Client: What surface does my minibinder cover on its target, a putative bacterial antibiotic biosynthesis monooxygenase?

The target sequence is MIVMIVVRITLNVRAEKQMELLQTLLSLIEPVKKEKGCKSYAIFCDIKDKNSFCIMEEWTTQKDLNRHLKSLRFGVLLGTKPLLQKPPIVRIHTKAGVQGMAAVEEARAQGGE

The starting binder is MKYDFSSPKDRKKALKEAKKMLKELKKSPGYDEDAEFYSNLIDQYEEEGDSDKNILRHLYNIVKYMYEDYKKEKEAQ

Predicted complex (target, then binder):
Amino acid sequence: MIVMIVVRITLNVRAEKQMELLQTLLSLIEPVKKEKGCKSYAIFCDIKDKNSFCIMEEWTTQKDLNRHLKSLRFGVLLGTKPLLQKPPIVRIHTKAGVQGMAAVEEARAQGGE
Amino acid sequence: MKYDFSSPKDRKKALKEAKKMLKELKKSPGYDEDAEFYSNLIDQYEEEGDSDKNILRHLYNIVKYMYEDYKKEKEAQ
Repeated sequence: MIVMIVVRITLNVRAEKQMELLQTLLSLIEPVKKEKGCKSYAIFCDIKDKNSFCIMEEWTTQKDLNRHLKSLRFGVLLGTKPLLQKPPIVRIHTKAGVQGMAAVEEARAQGGE
Repeated sequence: MKYDFSSPKDRKKALKEAKKMLKELKKSPGYDEDAEFYSNLIDQYEEEGDSDKNILRHLYNIVKYMYEDYKKEKEAQ
């Protein structure tokens, strides 16, 4: 199976909000894994920094990723910002190169278009 | 916990409260962009007919957290 796109998301949570972030992220795993084109969805926590979380996503096609980026569940992920020390960091790795949050914002602004 | 998110009635109450808090936050510099983002998420939740209690609990908790933070900052001034 060829994985076309890898998404890496870094979340630095406020110390007192770790459990709320974790509960939210855990609730996203099964719904996102059921989305068309999702090949993996995994959550990691830095062993030496319990405030640092990373989400790794693998997607088959740009079309399926764009649908995910527009989804309520990706919006919920971005919406964890008030729990964080700094804004979410998103990196999208495709054959064409690396994109960041601007690509996410563009995809979400297009809505159903 | 103020609401039982397994209850459809409590989910409706939580949504109404969240919208009320967001209306006030949208008028407040420093909170208006986040409040607009969350208003759009709530609209999307309702439009999709989503009944996922975990999503709604998250949406409500974050809006409440922002509102409480807003109130603390307002009182400190």

Consultant: A mostly helical patch, running along the target from K17 to S27 and from K70 to L83. The binder's second and third helices and their connecting loop lie across it. All structures and binding outcomes here are computed, not measured.

Client: I only have budget for better binders. Does a candidate qualify with Q to E at position 44, E to K at 48 and Y to F at 65? Q44 touches target L72 and hydrogen-bonds to the K70 backbone, E48 grazes L72, and Y65 rests on target K17 and P82.

Consultant: It doesn't; predicted binding drops sharply. F65 adds target R14 and L83, but K48 makes no lasting contact and E44 loses the hydrogen bond. Glutamate cannot donate one as glutamine does, which may contribute.

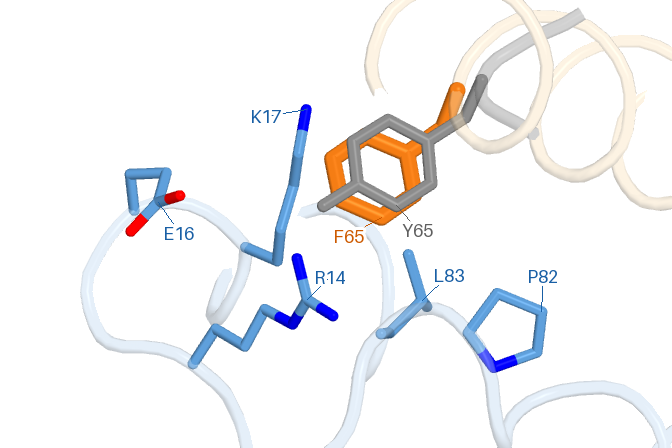
Y to F at position 65 near target R14, K17, P82 and L83, with the old side chain gray, the new one orange and target residues blue. Throughout, dashed lines are the polar contacts of just the one model drawn; the text follows the consensus of the predictions, so the two can differ.

Client: Is L to G at position 41 bad news? That second-helix leucine lies against target G75.

Consultant: Yes, predicted binding suffers badly, and no reliable pose emerges. Leucine probably fills the space over the target's glycine, while a second glycine leaves a gap and may loosen the binder's helix.

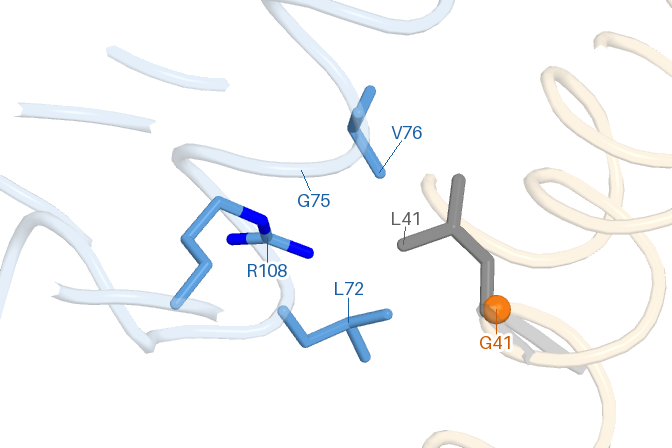
L to G at position 41, overlaid on the earlier pose, near target L72, G75 and V76.

Client: Is the effect of E to P at position 48 with H to F at 58 positive, negative or null? E48 skims target L72; H58, in the third helix, hydrogen-bonds to target T24 and touches V76 and T80.

Consultant: Strongly negative in the prediction, with no trustworthy placement. Proline could distort the second helix, or phenylalanine could crowd the target.

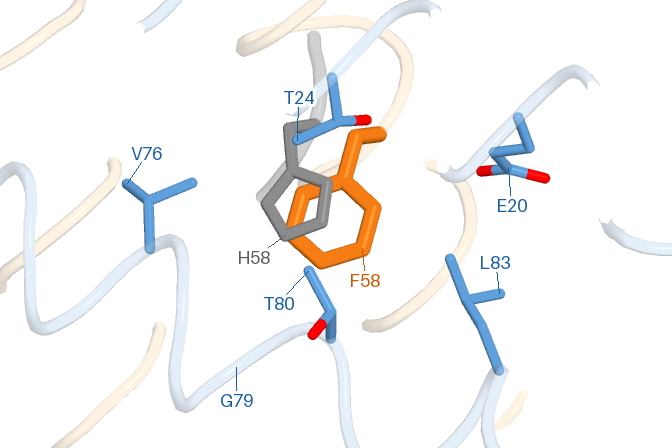
H to F at position 58 near target T24, V76 and T80.

Client: Do I gain affinity from D to E at position 52, I to M at 55 and Y to W at 65? The loop's D52 pairs with target R73, I55 touches target L72, R73 and V76, and Y65 meets K17 and P82.

Consultant: No, predicted affinity falls. The substituted residues keep those partners and add target L72, L28 and R14, respectively. However, binder D50 loses its salt bridge to R73 and binder N54 leaves S27, so the longer side chains may shift the fit.

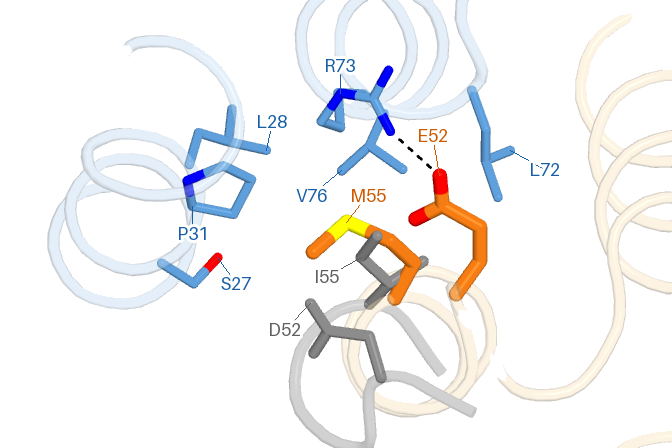
I to M at position 55 and D to E at 52 near target L28, L72, R73 and V76.

Client: I'm considering Q to Y at position 44 with I to W at 62. Q44 bonds to target K70, and I62, in the third helix, sits on target P82 and L83. Worth it?

Consultant: Probably not; binding is predicted to fall. W62 reaches further, to target residues including E20, T24 and V76, but Y44 lies on S71 and L72 without the K70 bond. That loss or the added bulk could be responsible.

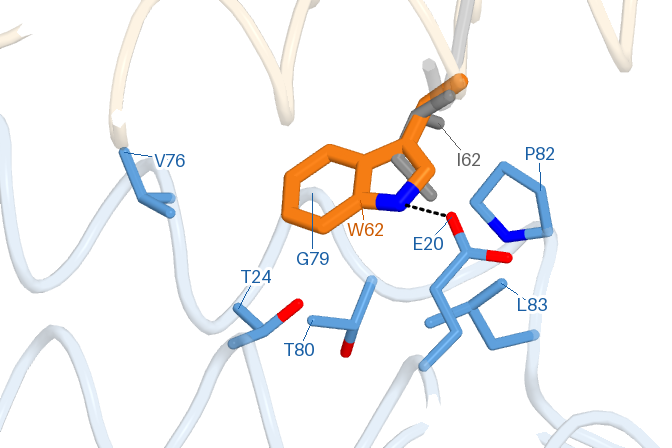
I to W at position 62 near target E20, T24, V76 and P82.

Client: Does F to W at position 37, Q to N at 44 and I to V at 55 earn a place in my budget? F37 covers target G75 and L78, Q44 holds the K70 backbone, and I55 meets L72, R73 and V76.

Consultant: It doesn't; predicted binding is far weaker, and the pose is uncertain. Tryptophan may be too large, or the other two too short to reach their partners.

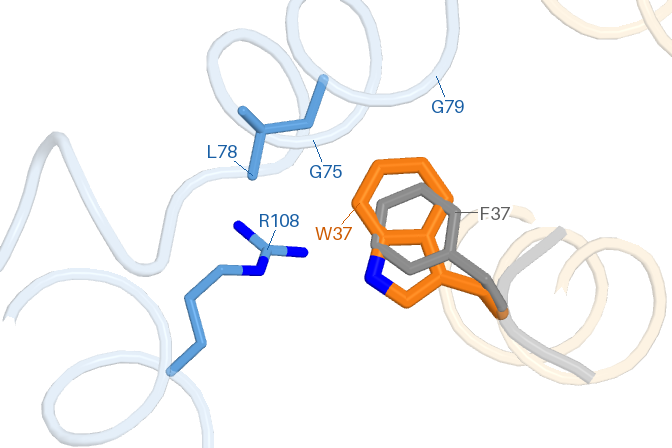
F to W at position 37 near target G75 and L78.

Client: Any harm in D to G at position 34, Q to I at 44 and Y to K at 65? D34, in the second helix, forms a salt bridge with target K81; Q44 bonds to K70, and Y65 lies on K17 and P82.

Consultant: Yes, a large predicted loss, with no dependable pose. Glycine and isoleucine cannot make those polar links, and lysine may repel target K17. Their shares can't be separated.

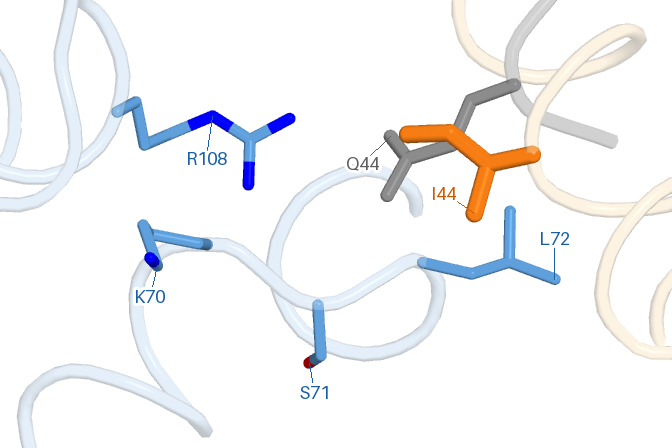
Q to I at position 44 near target K70, S71 and L72.

Client: Which way does affinity move with L to I at position 41, L to S at 59 and I to H at 62? L41 contacts target G75, L59 brushes V76, and I62 touches P82 and L83.

Consultant: Steeply down, as modelled. I41 adds target L72, S59 still only brushes V76, and H62 trades P82 for contacts including hydrogen bonds to T24 and the G79 backbone. Binder Q44 loses its K70 bond. Burying a polar ring may cost more than it returns, and serine could weaken the binder's own packing.

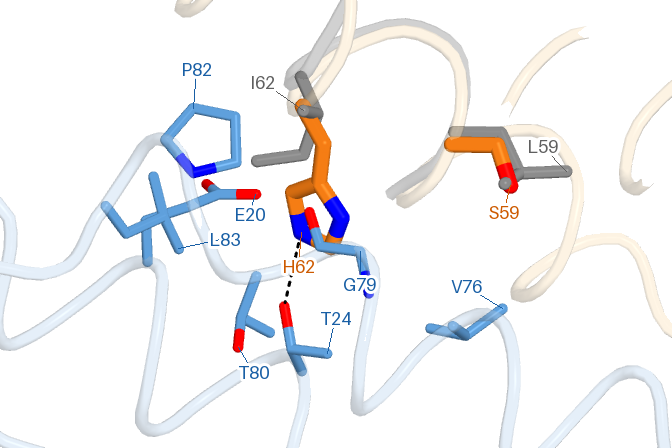
I to H at position 62 and L to S at 59 near target T24, V76, G79 and P82.

Client: Is there an affinity gain from E to F at position 36, H to A at 58 and L to I at 59? E36 has no stable target contact, H58 bonds to target T24 and meets V76 and T80, and L59 grazes V76.

Consultant: Yes, predicted affinity improves, making this the best design so far. A58 keeps only target T24, I59 settles onto V76, and F36 stays off the target. Binder E48 takes over the R73 salt bridge from D50 and D52. Alanine may let the helix seat better, though no substitution is isolated.

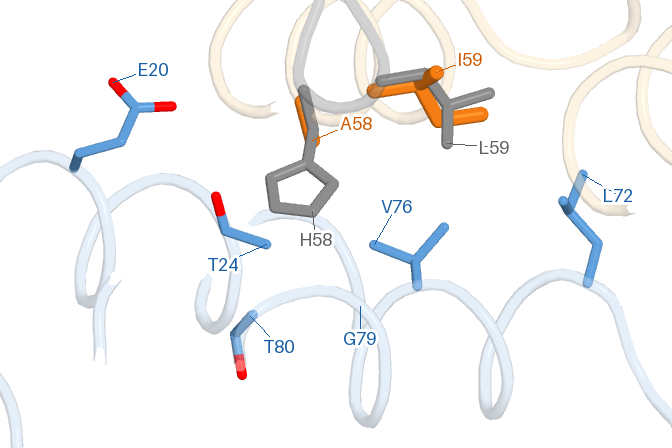
H to A at position 58 and L to I at 59 near target T24, V76 and T80.

Client: Building on that, is it worth trying P to K at position 8, R to Q at 11 and F to L at 37? The first two, in the first helix, are off the interface; F37 now covers target G75, L78 and G79.

Consultant: Not for binding; little change is expected, so they aren't kept. K8 and Q11 remain off the target, and L37 retains only L78. A smaller hydrophobic side chain apparently suffices there.

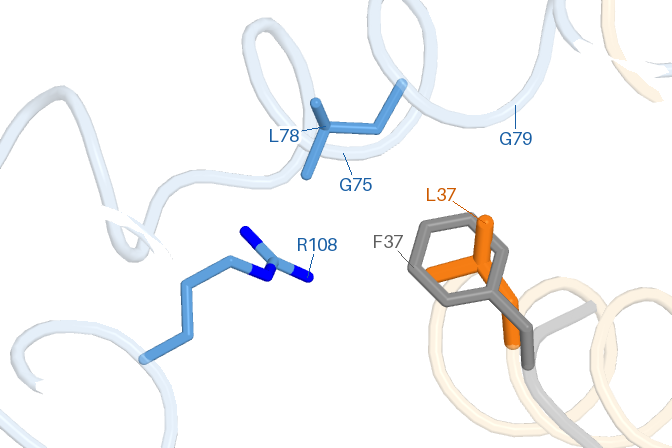
F to L at position 37 near target G75, L78 and G79.

Client: Should my budget cover R to S at position 57? In the best design so far, that third-helix arginine lies against target Q23 and hydrogen-bonds to it.

Consultant: No; predicted binding goes down. S57 loses touch with the target, and binder N61 loses its hydrogen bond to target E20. Shorter reach may matter, as may serine's poor helix-forming tendency.

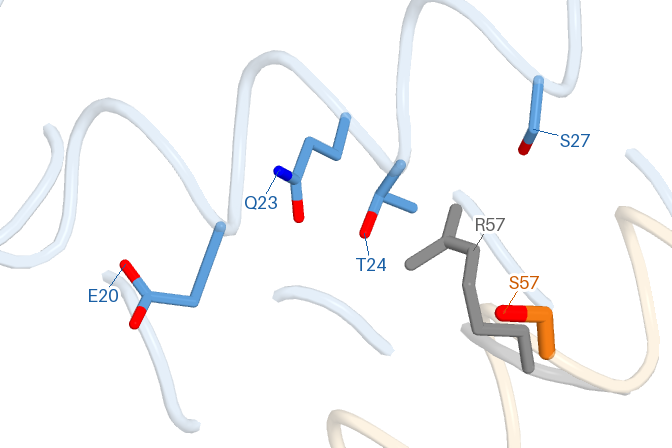
R to S at position 57 near target E20 and Q23.

Client: Is D to Y at position 34 bad news? D34 still pairs with target K81.

Consultant: Yes, predicted binding suffers. Y34 rests on target K81 and P82, but the salt bridge goes, as does binder N61's bond to E20. Ring packing seems a poor replacement for opposite charges.

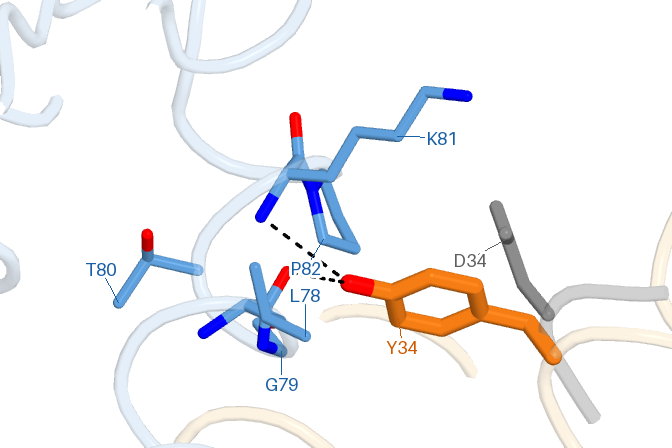
D to Y at position 34 near target K81 and P82.

Client: Positive, negative or null for F to S at position 37, E to D at 48 and R to S at 57? F37 covers target G75, L78 and G79, E48 meets L72 and pairs with R73, and R57 bonds to Q23.

Consultant: Negative, by prediction. Neither serine holds a contact, and D48 only skims target L72, without the salt bridge. The substitution at 57 is unfavorable alone, so the others' cost is unclear.

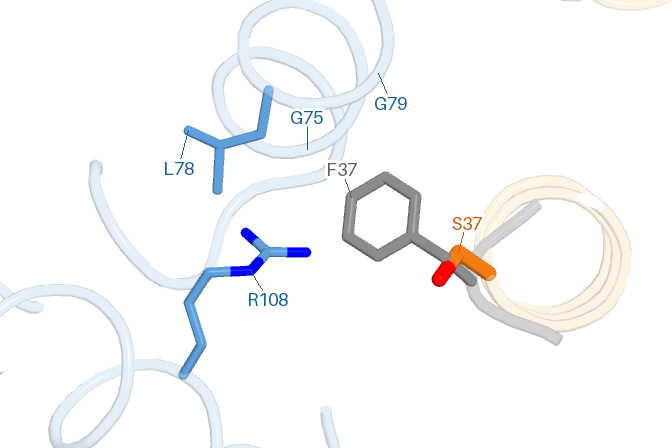
F to S at position 37 near target G75, L78 and G79.

Client: Is Y to Q at position 38 a gain-of-affinity substitution? This second-helix tyrosine lies on target G79 and hydrogen-bonds to its backbone.

Consultant: Yes, computed affinity improves, and this becomes the best design so far. Q38 keeps the bond without the ring, and binder D34 gains target P82, although binder E48 loses L72 and R73. A slimmer, flexible donor probably suits this spot.

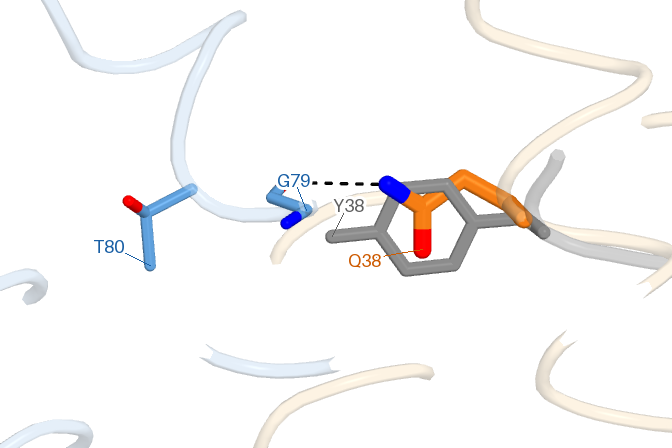
Y to Q at position 38 near target G79 and T80.

Client: With that carried forward, is D to F at position 34 worth it? D34 now touches target P82 besides pairing with K81.

Consultant: Probably not; binding is predicted to weaken. F34 keeps P82 but loses K81. As with tyrosine, the missing negative charge is the likely reason.

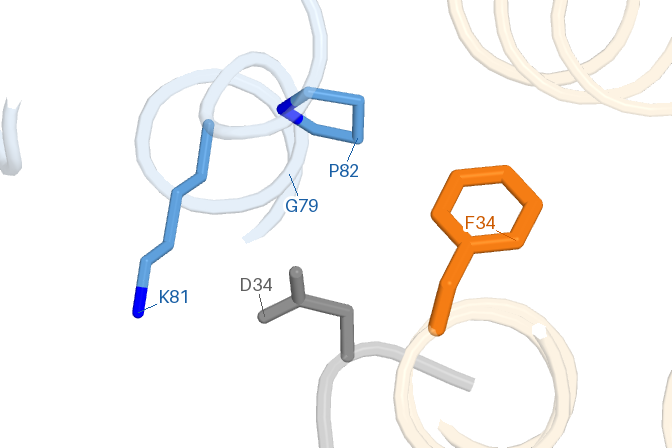
D to F at position 34 near target K81 and P82.

Client: Does D to V at position 50 with I to T at 62 qualify for funding? D50, in the loop, just grazes target L72, and I62 now contacts T80 and P82.

Consultant: It qualifies; predicted binding rises, giving a new best design so far. V50 rests on target L72, T62 keeps P82, and binder Y65 gains R14. Valine may suit the leucine better than a charge does, and threonine may ease crowding; either could explain the gain.

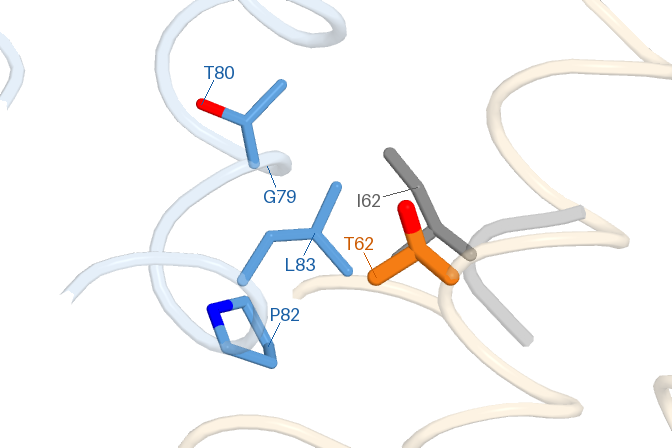
I to T at position 62 near target T80 and P82.

Client: On that design, is R to A at position 57 with Y to E at 65 bad news? R57 bonds to target Q23; Y65 touches target R14, K17, P82 and L83 and hydrogen-bonds to E16.

Consultant: No, it's predicted to be neutral, and isn't kept. A57 loses contact. E65 forms a salt bridge with target K17 but sits near the like-charged E20, while binder D69 pairs with R14 and K17. Those pairings may offset the losses, or alanine may suit the helix better than serine.

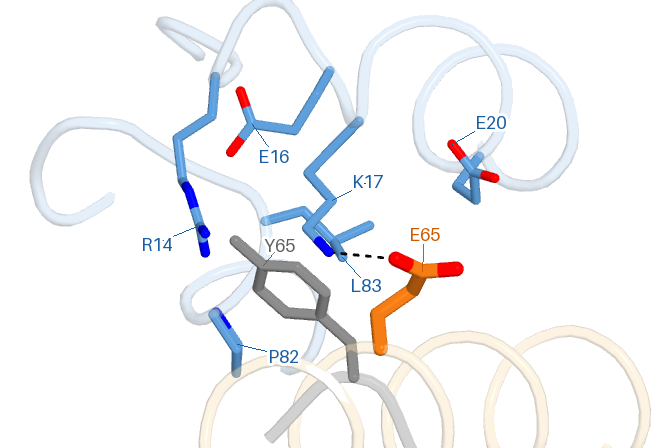
Y to E at position 65 near target R14, K17 and E20.

Client: Which design is best overall?

Consultant: The one combining F36, Q38, V50, A58, I59 and T62. It is predicted to bind far better than the start, with a confidently modelled interface.

Its sequence is MKYDFSSPKDRKKALKEAKKMLKELKKSPGYDEDAFFQSNLIDQYEEEGVSDKNILRAIYNTVKYMYEDYKKEKEAQ

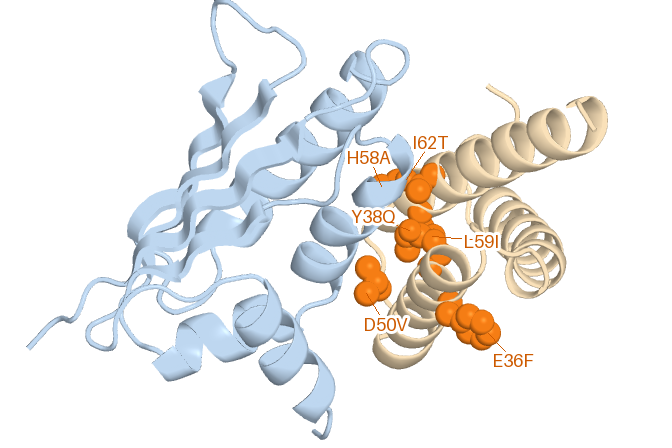
The final complex, with the target pale blue, the binder pale orange and side chains that differ from the start as orange spheres.

Client: What does this target want from a binder?

Consultant: The predictions favor hydrophobic side chains at binder positions 37, 41, 50, 55 and 59, covering target L72, G75, V76 and L78. They favor aspartate at 34 for target K81, and glutamines at 38 and 44 for the G79 and K70 backbones. Small residues at 58 and 62 appear to suit T24 and P82, with N61 bonding to E20 and Y65 and M66 also covering P82.

They argue against glycine at 41, aromatics at 34 and serine at 57. Large rings at 58 or 62 and replacing Q44 also look unfavorable, though that evidence comes only from combined substitutions.